The target was human Rho GTPase-activating protein 6 (ARHGAP6): LSLNPIYRQVPRLVDSCCQHLEKHGLQTVGIFRVGSSKKRVRQLREEFDRGIDVSLEEEHSVHDVAALLKEFLRDMPDPLLTRELYTAFINTLLLEPEEQLGTLQLLIYLLPPCNCDTLHRLLQFLSIVARHADDNISKDGQEVTGNKMTSLNLATIFGPNLLHKQKSSDKEFSVQSSARAEESTAIIAVVQKMIENYEALF

The starting antibody Fv, with heavy (HC) and light (LC) chains each numbered sequentially, was: VH: EVQLVQSGAEVKKPGESLKISCKGSGYSFTNYWIGWVRQMPGKGLEWMGIIYPGDSYTRYSPSFQGQVTISADKSISTAYLQWSSLKASDTAMYYCARTPYSEYESYWFDYWGQGTLVTVSS VL: QSVLTQPPSVSGAPGQRVTISCTGSSSNIGAGYDVHWYQQLPGTAPKLLIYGNSNRPSGVPDRFSGSKSGTSASLAITGLQSEDEADYYCQSYDSSLSAYVFGGGTKLTVL

Modelled complex:
């Protein structure tokens, strides 16, 4: 019996990355925005894909683990929030503010069970990162520098990876190929609201 | 065409404030990072920091943290580098440069402004 | 003193090959971070020459090439021409500083 169970349908890669970053990355300035080693990230991805029992340890750079998590979400054949529900998610912003959270909750329950569990884990993690964004005073009276990644910053990064209509033309195969749709602002706002209201949605 | 046009040369005295600008055109300003690079007379290039104008996320080199402020006004496609109190050692050429959006590794600067020469002397 | 070390100068005769090294450490190039190269002609802003270790942007001749191995990177210029006389800078990311860093620069003289 557990007070806050982890859903069984969360990919090991996602859960492992979130655990590693919760342990080692919450004080890392600019987490998710600093570059990583393409070679190391590719190697880690291949190990997870082969089903090898990968253990993310202290020697694994938080920036590599952050890149791995983003790459996994971006490379999913269907985005985590699904192309089917794209318009429904975006249109929640047109509702009265008091109706928006309830509607998001319903849309989340319409997701495939694996997607719902994965989103739950991811938003739990992202909400924790956002809570460590600001500078803080330790119990010893010393200043602790926050990670500087607000919920808006995280939504800017994760939004296009979680919710998009479809990939750009066949000519865009690089990590820079994310579609620059006029709807990026709306996608970011929806994901920001999800991060900020994680506890109410689950 | 992509252009970064910087404000003109400045001559200042120690203790004065200064804000120089970098206006981007020919591309979607909010979707690309803007970095600032210092070049002291006869010296090499130094990375000062970077901003993503779309959400105002800003990072500084440790050498420049607390020494300058990087900001942007996306409504006029302009990034800024600002000092509250100049020192003679701030005399240098200052470049702004654009990076492509990338979720991985170091960014390269694919377009550069023409530079703003700042001279600080009494 | 720069985190990435470049020779202060190199020289070559027209038509020859020169290389410019960029030596880092385990916290930057040795950690697998990409290396980028810039050319700065006298009195001008830097210009991107090589990105992602070895990629040339449009307009850069194929006589410029980059490579990376271990903790070091190298820029090679073949068929050296008088207009190649410039300062050359490498750039990478350093994880211990949490910052992007430039090499100290190399002045290339064409004899």

All structures and outcomes here were computed rather than measured, and may not reflect real binding.

The first variant was HC Trp33Glu + Asp55Tyr + Glu105Gln. HC Trp33 had rested against target Arg33, while HC Asp55 formed a salt bridge with it and hydrogen-bonded to target Asn153 and Thr156. HC Glu105 had grazed the target's Val34–Ser36 loop. The predicted interface was far worse than the starting one. No reliable pose emerged, possibly because target Arg33 lost its aromatic and acidic partners together.

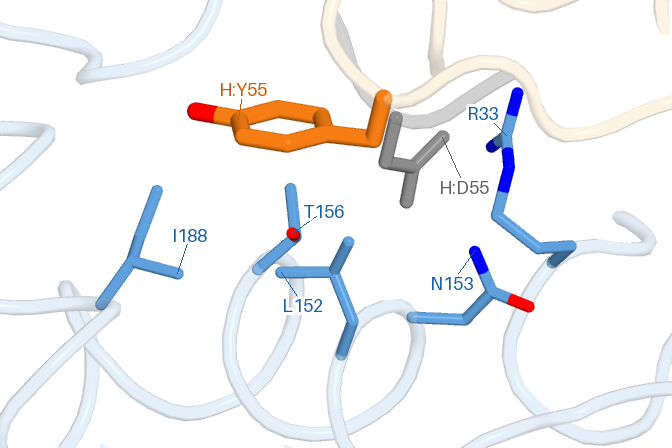
HC Asp55Tyr near target Arg33, Asn153 and Thr156, with the old side chain gray, the new one orange and target residues blue. Only one of the repeated predictions is pictured each time, with dashes for its possible hydrogen bonds; only those that persist from model to model count as bonds in the text.

In HC Ser102Asp + Tyr104Trp + Glu105Ser, the original serine had no stable contact, the tyrosine touched target Ala67, Glu71 and Arg74, and the glutamate skimmed the loop. This mutant was expected to bind more avidly and became the running best. HC Trp104 lay against target Lys38, Val41 and Glu71, with a backbone-to-backbone hydrogen bond to Ser36. HC Ser105 met target Val34, while HC Asp102 stayed free. The smaller residue at HC 105 may have let the backbones approach.

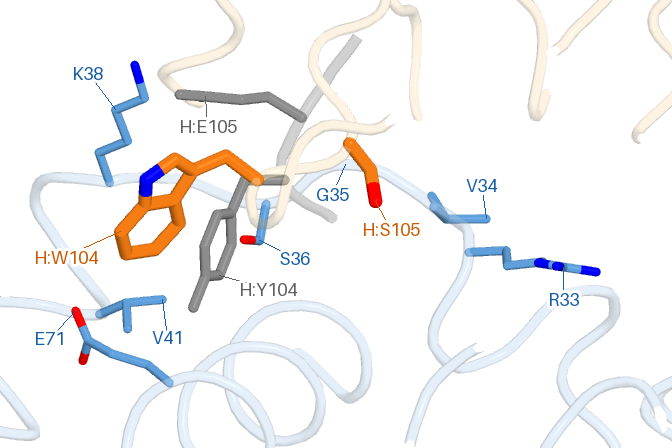
HC Tyr104Trp + Glu105Ser near target Val34, Ser36, Lys38 and Glu71.

HC Trp104Tyr + Trp108Tyr + LC Ser95Asp changed the tryptophan beside target Lys38 and two residues without lasting contacts. This form was predicted to grip less tightly than the running best. HC Tyr104 hydrogen-bonded to target Glu71 and Arg74, and LC Asp95 paired with target Arg40. Losing the backbone bond to target Ser36 may have outweighed these gains.

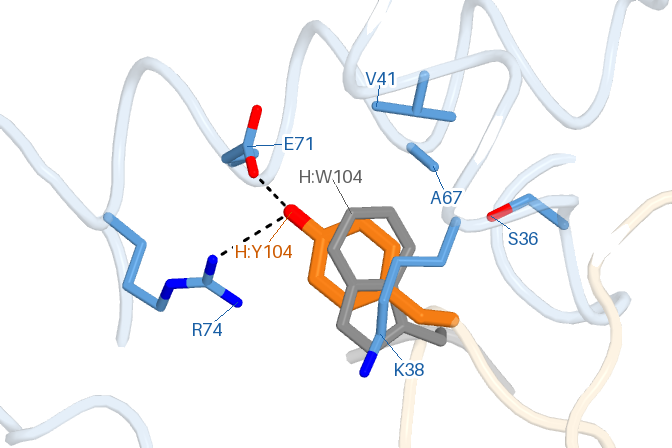
HC Trp104Tyr near target Ser36, Glu71 and Arg74.

HC Tyr57Leu replaced a ring that lay against target Gly30, Arg33, Lys148, Met149 and Asn153. Per the model, it probably lowered affinity sharply, and no dependable pose remained. Leucine presumably could not cover this patch as a broad, flat ring did.

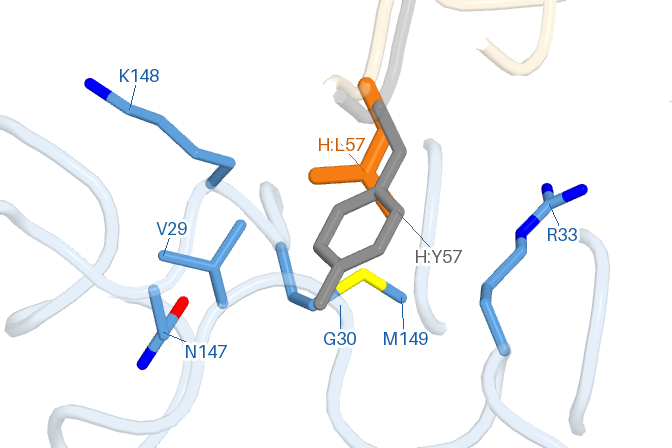
HC Tyr57Leu near target Gly30, Arg33 and Met149, with the old binder laid onto the new pose.

HC Tyr57Trp + Trp104Tyr altered that same ring and the tryptophan bonded to target Ser36. Predicted recognition was greatly improved, and both edits were carried forward. HC Trp57 covered much the same patch and hydrogen-bonded to the backbone of target Lys148, plausibly through its indole NH. This time HC Tyr104 kept the bond to target Ser36 while adding one to Glu71. Elsewhere, HC Arg59 met target Val34, and HC Glu103 and LC Tyr100 gained hydrogen bonds to target Lys70 and Gly35, respectively. The whole interface seemed better seated, though neither edit could be credited alone.

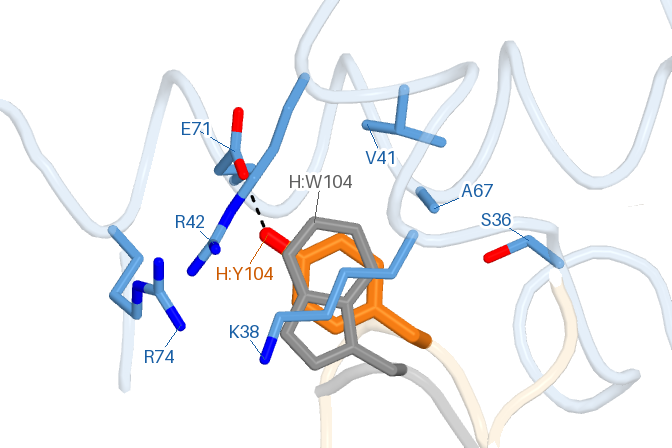
HC Trp104Tyr near target Ser36, Lys38, Val41 and Glu71.

HC Trp57Tyr + Trp108Ala + Tyr111Ile replaced the tryptophan bonded to target Lys148 and two aromatics with no firm target contact. The modelled interface was far worse than that of the running best. The bonds to target Lys148 and Gly35 disappeared, and HC Arg59 left target Val34. HC Ala108 and Ile111 made no stable contacts, but the rings they replaced may have supported the binding loop.

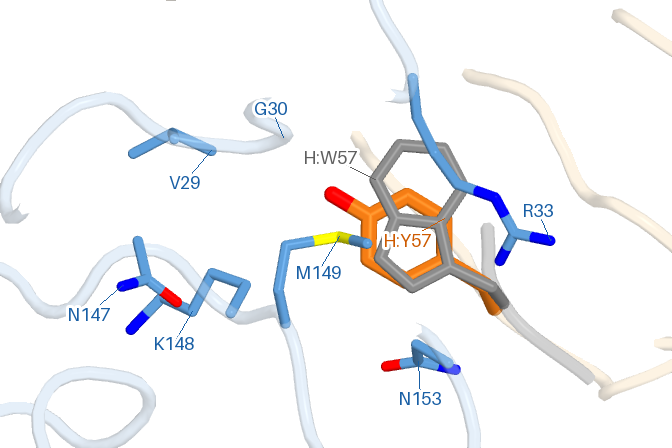
HC Trp57Tyr near target Arg33, Lys148, Met149 and Asn153.

HC Trp57Tyr + Glu103Ile + LC Ser98Tyr changed that tryptophan, a glutamate salt-bridged to target Arg74, and a noncontacting serine. The mutant was expected to bind about as well as the running best and was not adopted. HC Ile103 kept the backbone hydrogen bond to target Lys70 and leaned on Glu71 and Arg74, while LC Tyr98 stayed free. The salt bridge thus appeared dispensable, and nonpolar packing may have offset the lost bond to target Lys148.

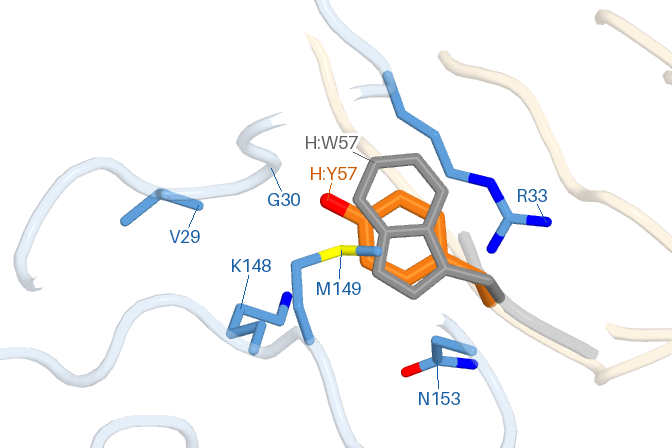
HC Trp57Tyr beside target Arg33, Lys148 and Met149.

HC Ile50Tyr + Trp57Tyr altered a noncontacting isoleucine along with the partner of target Lys148. The computed grip was weaker. HC Tyr50 only brushed target Arg33, apparently too little to repay the hydrogen bond that HC Tyr57 lacked.

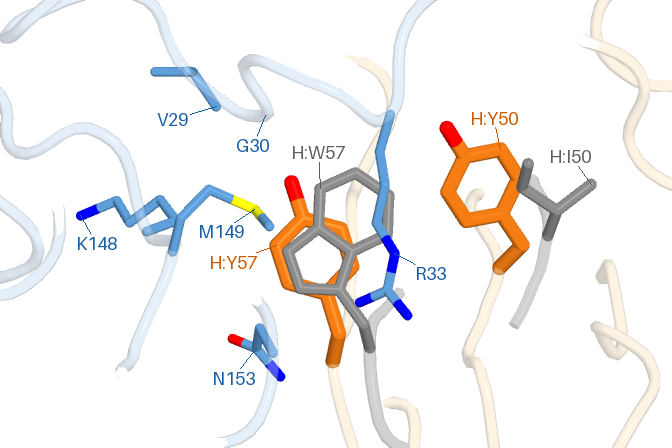
HC Ile50Tyr + Trp57Tyr near target Gly30, Arg33 and Lys148.

HC Trp57Tyr + Ser106Asn combined the same ring exchange with an edit to a serine lacking a steady partner. Per the model, it probably lowered affinity. HC Asn106 hydrogen-bonded to the backbone of target Ser36, but HC Tyr107 and LC Tyr100 lost their bonds to the target backbone at Arg33 and Gly35, and HC Arg59 left target Val34. The new bond may have come at its neighbors' expense.

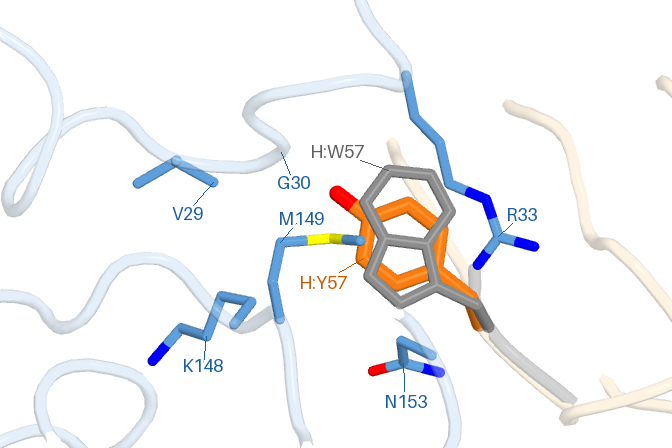
HC Trp57Tyr beside target Gly30, Arg33 and Asn153.

HC Ser28Tyr enlarged a residue that touched target Gln176. Predicted recognition was slightly improved, making this variant the running best. HC Tyr28 lay against target Ser178 and Arg180, so its longer reach probably added a little packing on that helix.

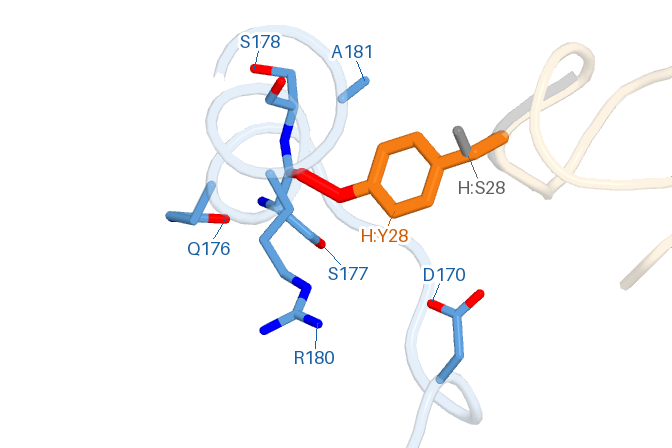
HC Ser28Tyr near target Gln176, Ser178 and Arg180.

HC Tyr28Ser + Trp57Tyr + Asp102Glu changed the rings at target Arg180 and Lys148, plus an aspartate that grazed Lys70. The predicted interface was far worse than that of the running best. HC Ser28 had no lasting contact, HC Tyr57 lacked the backbone bond, and HC Glu102 scarcely reached target Gln176. HC Tyr104 switched a hydrogen bond from target Arg42 to Arg74, and HC Arg59 left target Val34. Several losses probably added up.

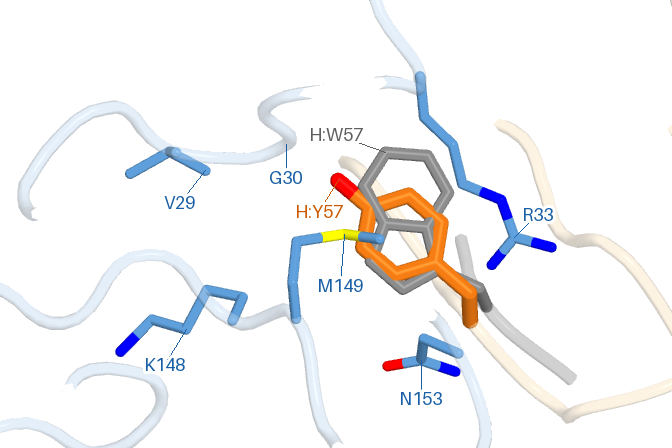
HC Trp57Tyr with target Arg33, Lys148 and Asn153.

HC Tyr28Ser + Trp57Tyr + Ser106Asp edited the same two rings and a noncontacting serine. This mutant was expected to bind less avidly. HC Asp106 formed a salt bridge with target Lys38, but HC Tyr104 lost its bond to target Arg42. The new charge pair apparently could not cover this and the contacts given up by the rings.

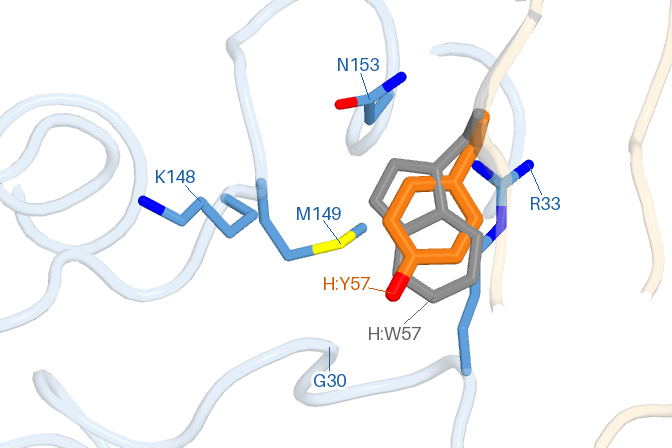
HC Trp57Tyr with target Gly30, Met149 and Asn153.

HC Tyr28Ser + Trp57Tyr + Thr99His joined the ring edits to one at a threonine without stable target contact. The modelled grip was much weaker. HC His99 found no partner either, but the pose shifted, parting HC Glu103 from target Lys70 and Arg74, and HC Arg59 from target Val34. The bulkier histidine may have disturbed the base of its loop.

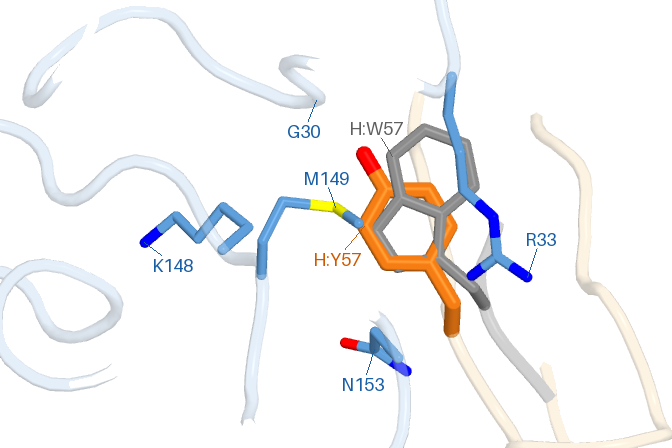
HC Trp57Tyr near target Gly30, Arg33 and Lys148.

HC Tyr28Ser + Trp57Tyr + Ser105Glu changed both rings and the serine against target Val34. Predicted recognition was far poorer than in the running best. HC Glu105 touched target Arg33 and Val34 and formed a salt bridge with Lys70, while HC Tyr57 reached only target Arg33 and Met149. The contacts did not fully explain so large a drop, although burying a carboxylate can be costly.

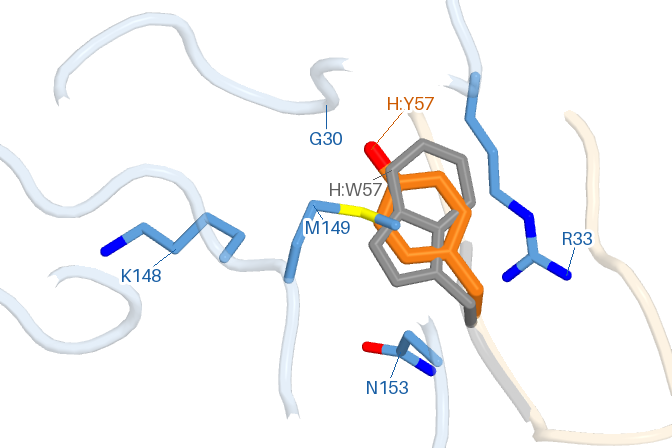
HC Trp57Tyr near target Arg33, Met149 and Asn153.

The best design overall, predicted to bind far better than the start, carried HC Ser28Tyr + Tyr57Trp + Ser102Asp + Glu105Ser: VH: EVQLVQSGAEVKKPGESLKISCKGSGYYFTNYWIGWVRQMPGKGLEWMGIIYPGDSWTRYSPSFQGQVTISADKSISTAYLQWSSLKASDTAMYYCARTPYDEYSSYWFDYWGQGTLVTVSS VL: QSVLTQPPSVSGAPGQRVTISCTGSSSNIGAGYDVHWYQQLPGTAPKLLIYGNSNRPSGVPDRFSGSKSGTSASLAITGLQSEDEADYYCQSYDSSLSAYVFGGGTKLTVL

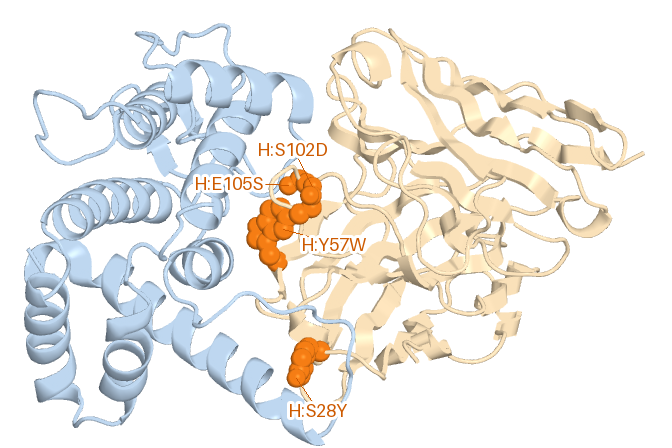
The final complex, with the target pale blue, the binder pale orange and side chains that differ from the start as orange spheres.

The predictions favored a binder that surrounded target Arg33 with an acid at HC 55 and aromatic rings at HC 33 and 57. Tryptophan seemed best at HC 57, where it also bonded to the target backbone, although it was never compared with tyrosine in isolation and one tyrosine variant held level. Along the target's Arg33–Ser36 loop, the favored arrangement had backbone hydrogen bonds involving HC Tyr104 and Tyr107, a small residue at HC 105, and HC Arg59 against target Val34. A tyrosine at HC 28 added a little, while the charge at HC 103 appeared optional.

The predictions argued against leucine at HC 57 and, less certainly because the edits came in groups, against removing the partners of target Arg33, enlarging HC 99 or 105, or stripping the rings from HC 108 and 111. New salt bridges did not rescue variants that gave up hydrogen bonds to the target backbone.